User: The target is a DUF402 domain-containing protein from Microbacterium.

Target sequence: MMLRPVPGTPVTFRWRKWNGGTHWVHACTYLGSDEHGDWFGQRPGDRSNRPGRDFVATHPCVMLLPPVGEWVLTMNAPPHPTRVYIDIAWDARWDEGGEPTAIDMDLDVVDSATRGIWIDDRDEWEEHRVAYGYPREIVAELEALAVDLETAVTAHRPPFDAPTAAHWLGILASLPAPTAP

Starting minibinder: QPLSPEERAALRRWLQASGNPEAWDRAKAEYRSLVEASGSPEAEAIFYEVDHRAYEAGFDRLSAEAIEYVRRLLQ

Modelled complex:
């Protein structure tokens, strides 16, 4: 098993596109692990960026990198209206340099306070599976996964339930303030 | 680089779809398709800005502030 950073360590979570193109980069803090995988957090002020776009977090969130590298979970602190956001992914893992990384596979499972729960970005998925040439086996696997995750979120199964989110958000909130410059 | 007339029209329809999930999905997809076809960095940056503001407001809608921001882009 690869060694993990000490909880509280800054880490960069780096997304890529299937063709190797750059995508989102998130400044995170490692929180630790449980049976669901490795957990990270962002606090207000933490940066997320991609070419031409740069955001600063305004609310706390926690992120999960599961041991099976086909999805990445984000859960936002209440009262944020986007409660659960799952990126369908490929090859999500710790890289050789100790950075978490993933390939964005377009589909997302979302739980929104105003719209409910659905699979999002099917248009992007259909376009990219052709344009990037996703292998048929991966497409079938990830479509089935998205449906399974939608079901699990709807059923409030861990780790998508409120107690799990509260646990890791509590750990994030307990961390010392970042060292100021 | 200013948005093309087609991009501007699609962005206006996306703005108008705020709070209507089916119209939102169609308008978002329409704008994204134009961005991918043109490869315009400005149009792409606007896509991610609107998408982020929607994420912060409940995913299929924009706050009053975000609506005003997008309206200014369309002037």
């Amino acid at each position: 098993m690869m060694l993990r950073p000490v909880p509280g360590t800054p880490v960069t979570f780096r997304w890529r596109k299937w063709n190797g193109g750059t995508h989102w980069v998130h400044a995170c803090t490692y929180l630790g692990s449980d049976e669901h995988g490795d957990w990270f957090g962002q606090r207000p002020g933490d940066r997320s960026n991609r070419p031409g776009r740069d955001f600063v977090a305004t609310h706390p969130c926690v992120m999960l990198l599961p041991p099976v590298g086909e999805w990445v979970l984000t859960m936002n602190a209440p009262p944020h209206p986007t409660r659960v956001y799952i990126d369908i992914a490929w090859d999500a893992r710790w890289d050789e340099g100790g950075e978490p990384t993933a390939i964005d596979m377009d589909l997302d499972v979302v739980d929104s306070a105003t719209r409910g729960i659905w699979i999002d970005d099917r248009d992007e998925w259909e376009e990219h599976r052709v344009a990037y040439g996703y292998p048929r086996e991966i497409v079938a696997e990830l479509e089935a996964l998205a449906v399974d995750l939608e079901t699990a979120v709807t059923a409030h199964r861990p780790p998508f339930d409120a107690p799990t989110a509260a646990h890791w958000l509590g750990i994030l909130a307990s961390l010392p303030a970042p060292t100021a410059p | 680089q200013p948005l093309s007339p087609e991009e501007r029209a699609a962005l206006r329809r996306w703005l108008q779809a705020s709070g209507n999930p089916e119209a939102w999905d169609r308008a978002k997809a329409e704008y994204r398709s134009l961005v991918e076809a043109s490869g315009s960095p400005e149009a792409e940056a606007i896509f991610y800005e609107v998408d982020h503001r929607a994420y912060e407001a409940g995913f299929d809608r924009l706050s009053a502030e975000a609506i005003e921001y997008v309206r200014r882009l369309l002037q």

Advisor: All structures and outcomes here are computed, with each effect judged from a predicted interface and nothing measured in a lab.

User: The first round swaps the binder's E to F at position 44 and F to M at position 59. E44 forms a salt bridge with the target's R50, while F59, in a loop, rests against the target's Y85, V110, W118 and D120. What happens?

Advisor: A large predicted loss, with no reliable placement of the binder. Losing the charge pair or trading a rigid ring for a flexible chain could be responsible. The starting design remains the template for further swaps.

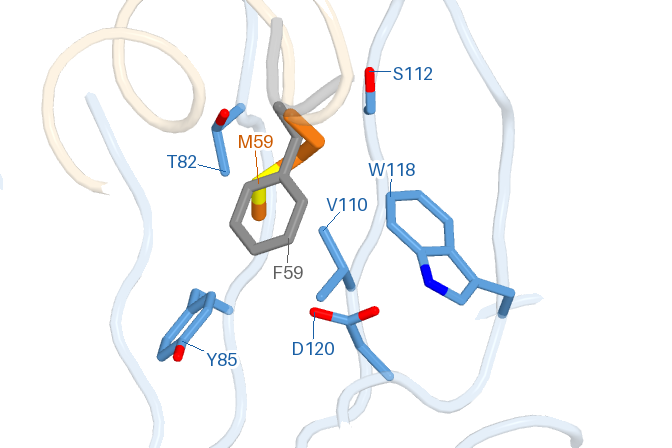
F to M at position 59, overlaid on the earlier pose near Y85, V110 and W118, with the old side chain gray, the new one orange and target residues blue. Only one of the repeated predictions is pictured each time, with dashes for its possible hydrogen bonds; only those that persist from model to model count as bonds in the text.

User: What about A to H at position 29 and Y to F at position 55? A29 touches the target's D123. Y55 hydrogen-bonds to the target's N76 and T82 and lies against H80 and Y85.

Advisor: The pair brings a predicted loss. H29 adds hydrogen bonds to the target's E124 and E127, but the binder's K28 loses its salt bridges. The new phenylalanine keeps most of the packing and neither hydrogen bond, so the missing hydroxyl may matter.

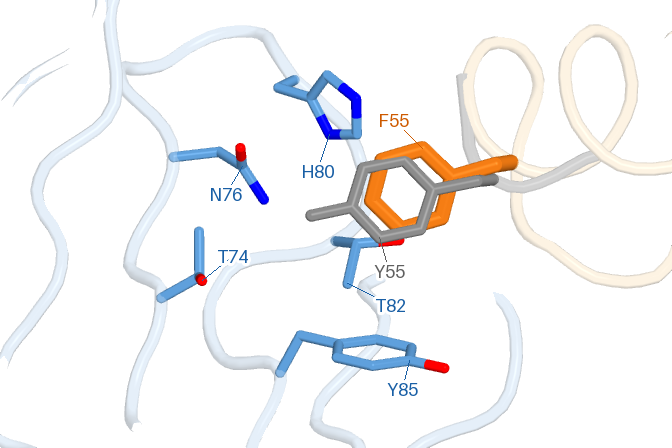
Y to F at position 55, with the target's N76, H80, T82 and Y85.

User: Next come A to R at position 29, beside the target's D123, and F to Y at position 59, against its Y85, V110, W118 and D120.

Advisor: This is a predicted loss too, although R29 gains a salt bridge to D123 and Y59 a hydrogen bond to D120. The contacts don't explain the result.

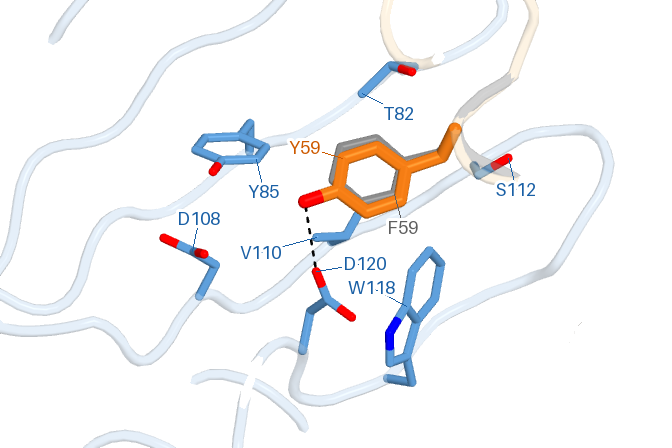
F to Y at position 59, among the target's Y85, V110, W118 and D120.

User: And E to I at position 36 with E to K at position 49? E36 hydrogen-bonds to the target's H128, close to the like charges of E124 and E127. E49 forms a salt bridge with the target's R53.

Advisor: The predicted loss is large. I36 leans on E127, K49 makes no lasting contact, and the binder's K28 and R32 each lose a salt bridge, though R32 finds another. Reversing the charge opposite R53 is a plausible cause.

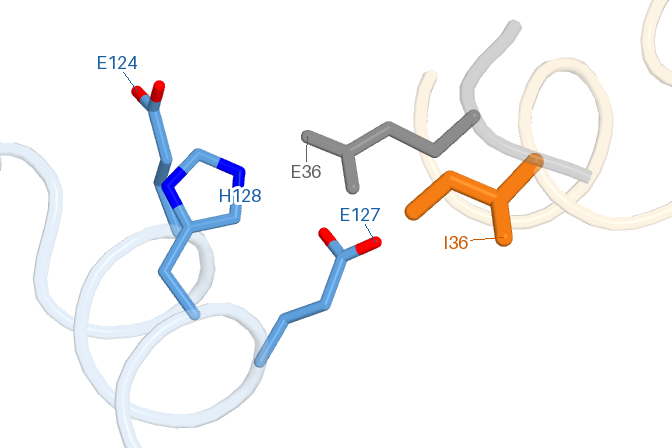
E to I at position 36, beside the target's E124, E127 and H128.

User: Suppose we swap K to F at position 28 and F to Y at position 59. K28 pairs with the target's D120 and D121, and F59 sits against its Y85 and W118.

Advisor: That gives a large predicted loss and no dependable pose. Y59 does less harm with its earlier partner, which suggests that replacing the lysine beside two aspartates with an uncharged ring adds damage.

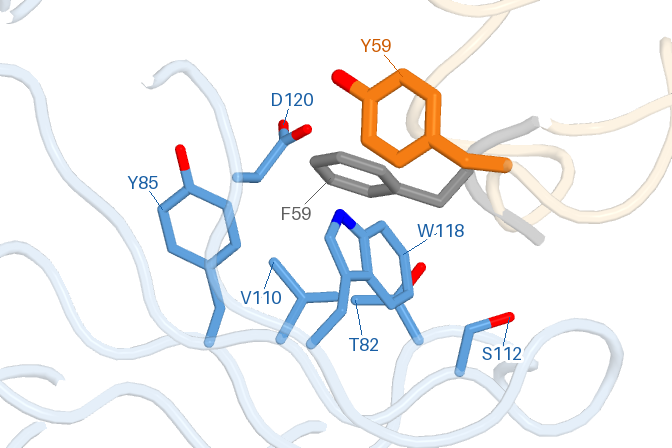
F to Y at position 59, overlaid on the earlier pose near the target's Y85, W118 and D120.

User: How about E to K at position 49 with D to E at position 60? E49 pairs with the target's R53, and D60 touches its R115.

Advisor: Again the prediction is a large loss. K49 puts a positive charge next to R53, while E60 shifts to the target's T114, which the binder's R61 no longer touches. Both rounds with K49 fare badly, consistent with R53 favoring an acidic partner, though neither isolates that swap.

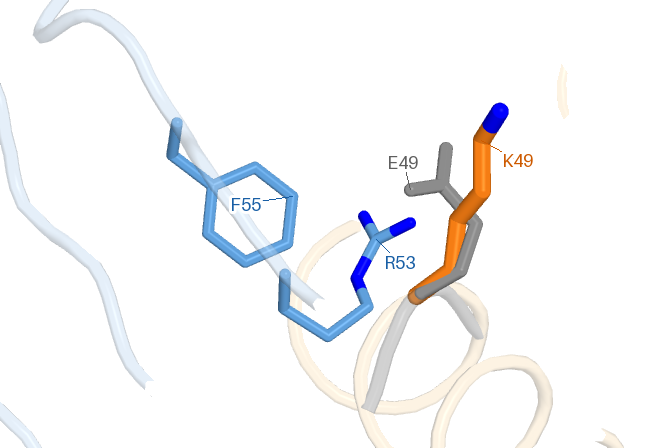
E to K at position 49, with the target's R53 and F55.

User: Now take Y to R at position 48 and E to Y at position 56. Y48 lies against the target's W24, R50 and R53, and E56 hydrogen-bonds to its H80.

Advisor: A large loss is predicted, and the binder's position becomes uncertain. An arginine may be repelled by R50 and R53, and a tyrosine may fit poorly beside H80.

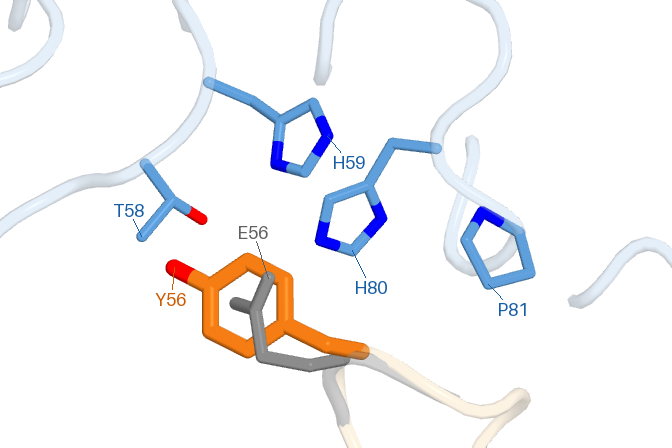
Y to R at position 48 is not drawn in this close-up of E to Y at position 56, overlaid on the earlier pose near the target's T58, H59 and H80.

User: What of E to N at position 36 and F to I at position 59? E36 sits by the target's E124, E127 and H128, and F59 by its Y85, V110, W118 and D120.

Advisor: Together they yield a predicted gain and become the template. N36 hydrogen-bonds to E127, probably easing the repulsion between acids. I59 keeps Y85, V110 and W118, leaves D120 and adds the target's T82, so a branched side chain may fit this largely hydrophobic patch well. The binder's D60 also gains a hydrogen bond to the target's T114. Neither swap can take sole credit.

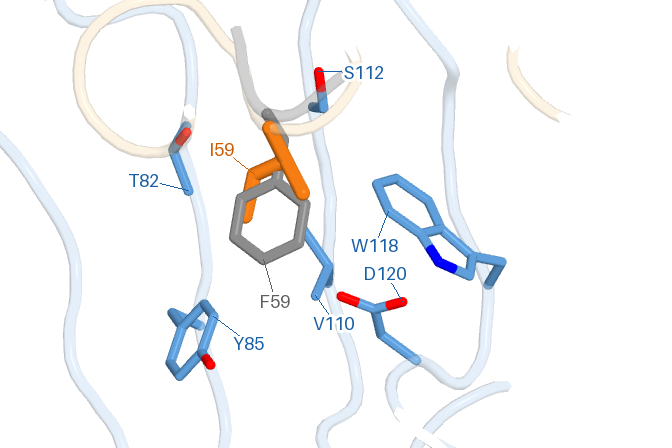
F to I at position 59, among the target's T82, Y85, V110 and W118.

User: On that template, what do P to Q at position 21 and D to T at position 60 do? Both old residues touch the target's R115, and D60 also hydrogen-bonds to its T114.

Advisor: The prediction is essentially unchanged, and the template stays. Q21 and T60 both still touch R115. The hydrogen bond from position 60 disappears, but the binder's G58 regains a backbone bond to T114, perhaps compensating.

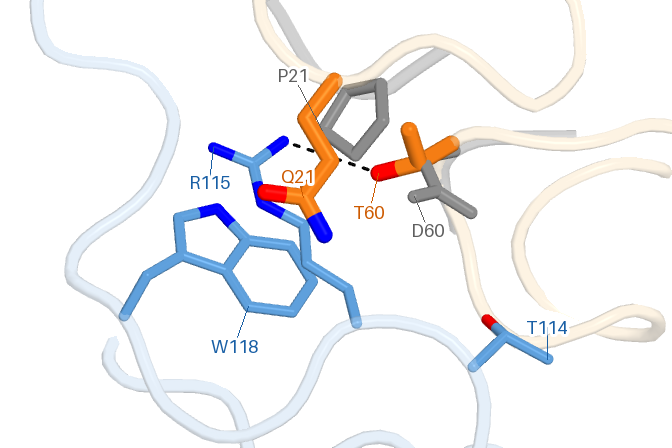
D to T at position 60 and P to Q at position 21, with the target's T114, R115 and W118.

User: Consider N to Y at position 36 and H to W at position 52. N36 hydrogen-bonds to the target's E127, and H52 rests on the target's F55.

Advisor: The result is a predicted gain, and both swaps enter the template. Y36 lies against the target's E127 and H128, while W52 spans its W24, S48 and F55. The larger rings probably bury more surface, with tryptophan suiting its aromatic neighbors, but their shares can't be separated.

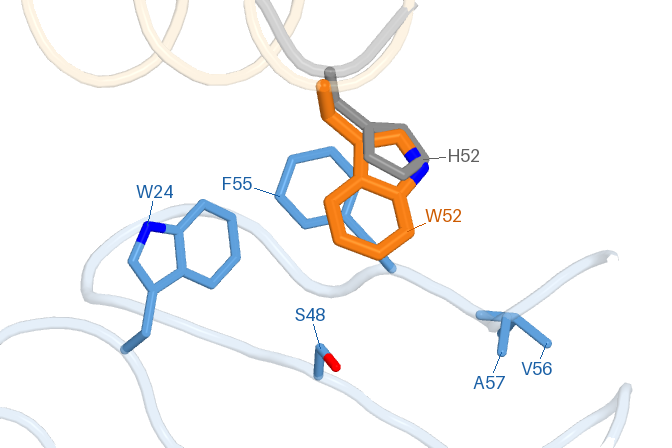
H to W at position 52, beside the target's W24, S48 and F55.

User: What follows from R to A at position 32 and R to W at position 61? R32 forms salt bridges with the target's D121, D123 and E124, and R61 touches its T114.

Advisor: A large predicted loss follows, without a trustworthy pose. Alanine removes the charge that complements this acidic cluster, a likely cause, though the bulky W61 could contribute.

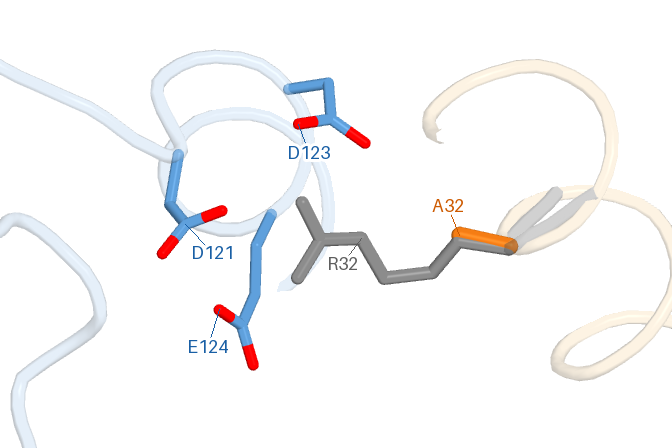
R to A at position 32, overlaid on the earlier pose near the target's D121, D123 and E124.

User: And A to Y at position 29 with W to M at position 52? A29 touches the target's D123, and W52 covers its W24, S48 and F55.

Advisor: These produce a predicted loss. Y29 reaches nothing beyond D123, M52 gives up S48, and the binder's E56 loses a hydrogen bond to the target's T58. Methionine may cover the aromatic patch less well than a broad ring.

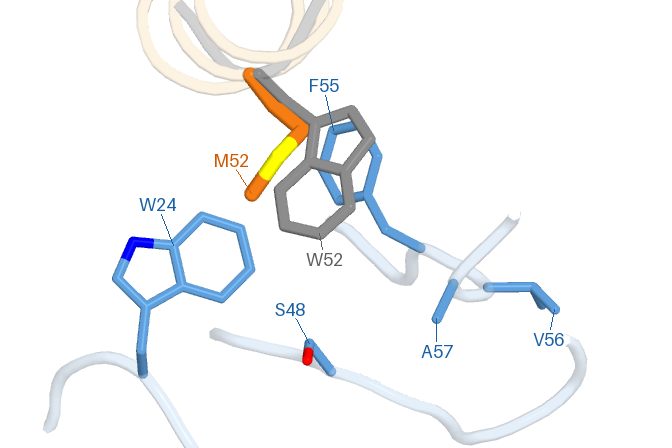
W to M at position 52, with the target's W24, S48 and F55.

User: Take D to S at position 25 and E to A at position 56. D25 pairs with the target's R115, near its like-charged D120, and E56 hydrogen-bonds to its T58 and H80.

Advisor: The pair causes a large predicted loss, and no convincing pose emerges. Shortening both side chains probably removes polar anchors on two binder helices at once.

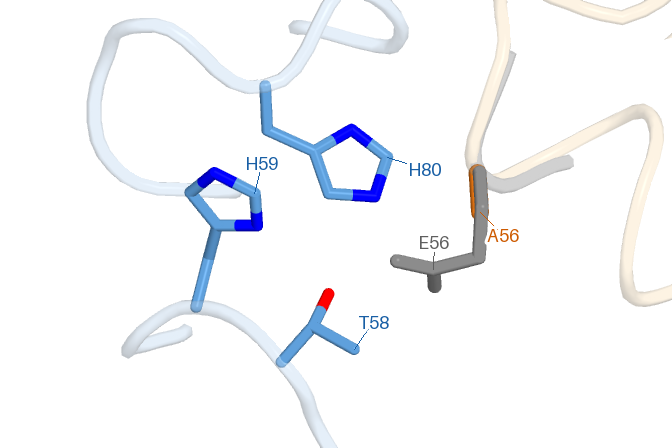
E to A at position 56, overlaid on the earlier pose near the target's T58, H59 and H80.

User: How do A to V at position 29 and Y to M at position 55 fare? A29 touches the target's D123, and Y55 engages its N76, H80, T82 and Y85.

Advisor: They show a large predicted loss. V29 still touches D123. M55 keeps Y85 and makes a backbone bond to H80, but loses N76 and T82, and the binder's E56 and G58 each shed a hydrogen bond. Tyrosine's ring and hydroxyl may both matter, although both its replacements come with a swap at position 29.

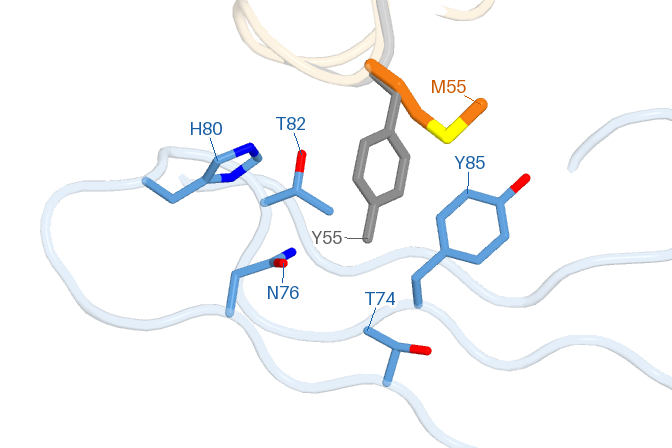
Y to M at position 55, with the target's N76, H80, T82 and Y85.

User: What about P to A at position 21 and G to F at position 58? P21 touches the target's R115, and the backbone of G58 hydrogen-bonds to its S112 and T114.

Advisor: Here the predicted loss is large, with the binder's placement unresolved. Position 21 tolerates glutamine in an earlier round, so suspicion falls on F58, which may crowd the target or distort the loop.

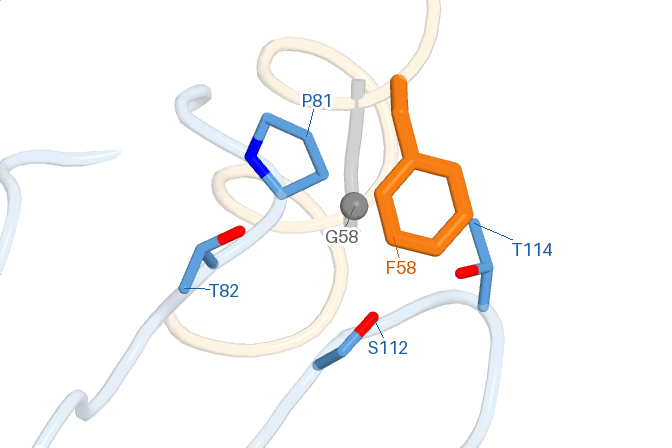
G to F at position 58, overlaid on the earlier pose near the target's T82, S112 and T114.

User: Which design comes out best, and what does this target want?

Advisor: The best is the template carrying Y36, W52 and I59, a predicted gain over the start with a confidently modelled interface.

Its sequence: QPLSPEERAALRRWLQASGNPEAWDRAKAEYRSLVYASGSPEAEAIFYEVDWRAYEAGIDRLSAEAIEYVRRLLQ

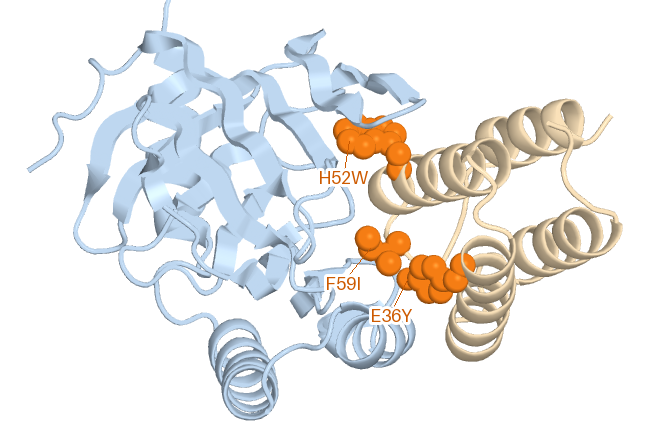
The whole final complex, with the target pale blue, the binder pale orange and side chains that differ from the start as orange spheres.

Since the swaps come in pairs, preferences at single positions are inferences. The predictions favor positive binder residues at 28 and 32, facing the target's acidic stretch from D120 to E124, and an uncharged residue such as tyrosine at 36. They favor acids at 25, 44 and 49, opposite the target's R115, R50 and R53, and glutamate at 56 beside its T58 and H80.

For packing, they favor tyrosine at 48, tryptophan at 52 against the target's W24 and F55, tyrosine at 55 reaching its N76, and isoleucine at 59 among its Y85, V110 and W118. Positions 21 and 60 appear more forgiving. The predictions argue against positive charges near the target's R50 and R53, stripping away polar anchors, and enlarging the binder's A29 or G58.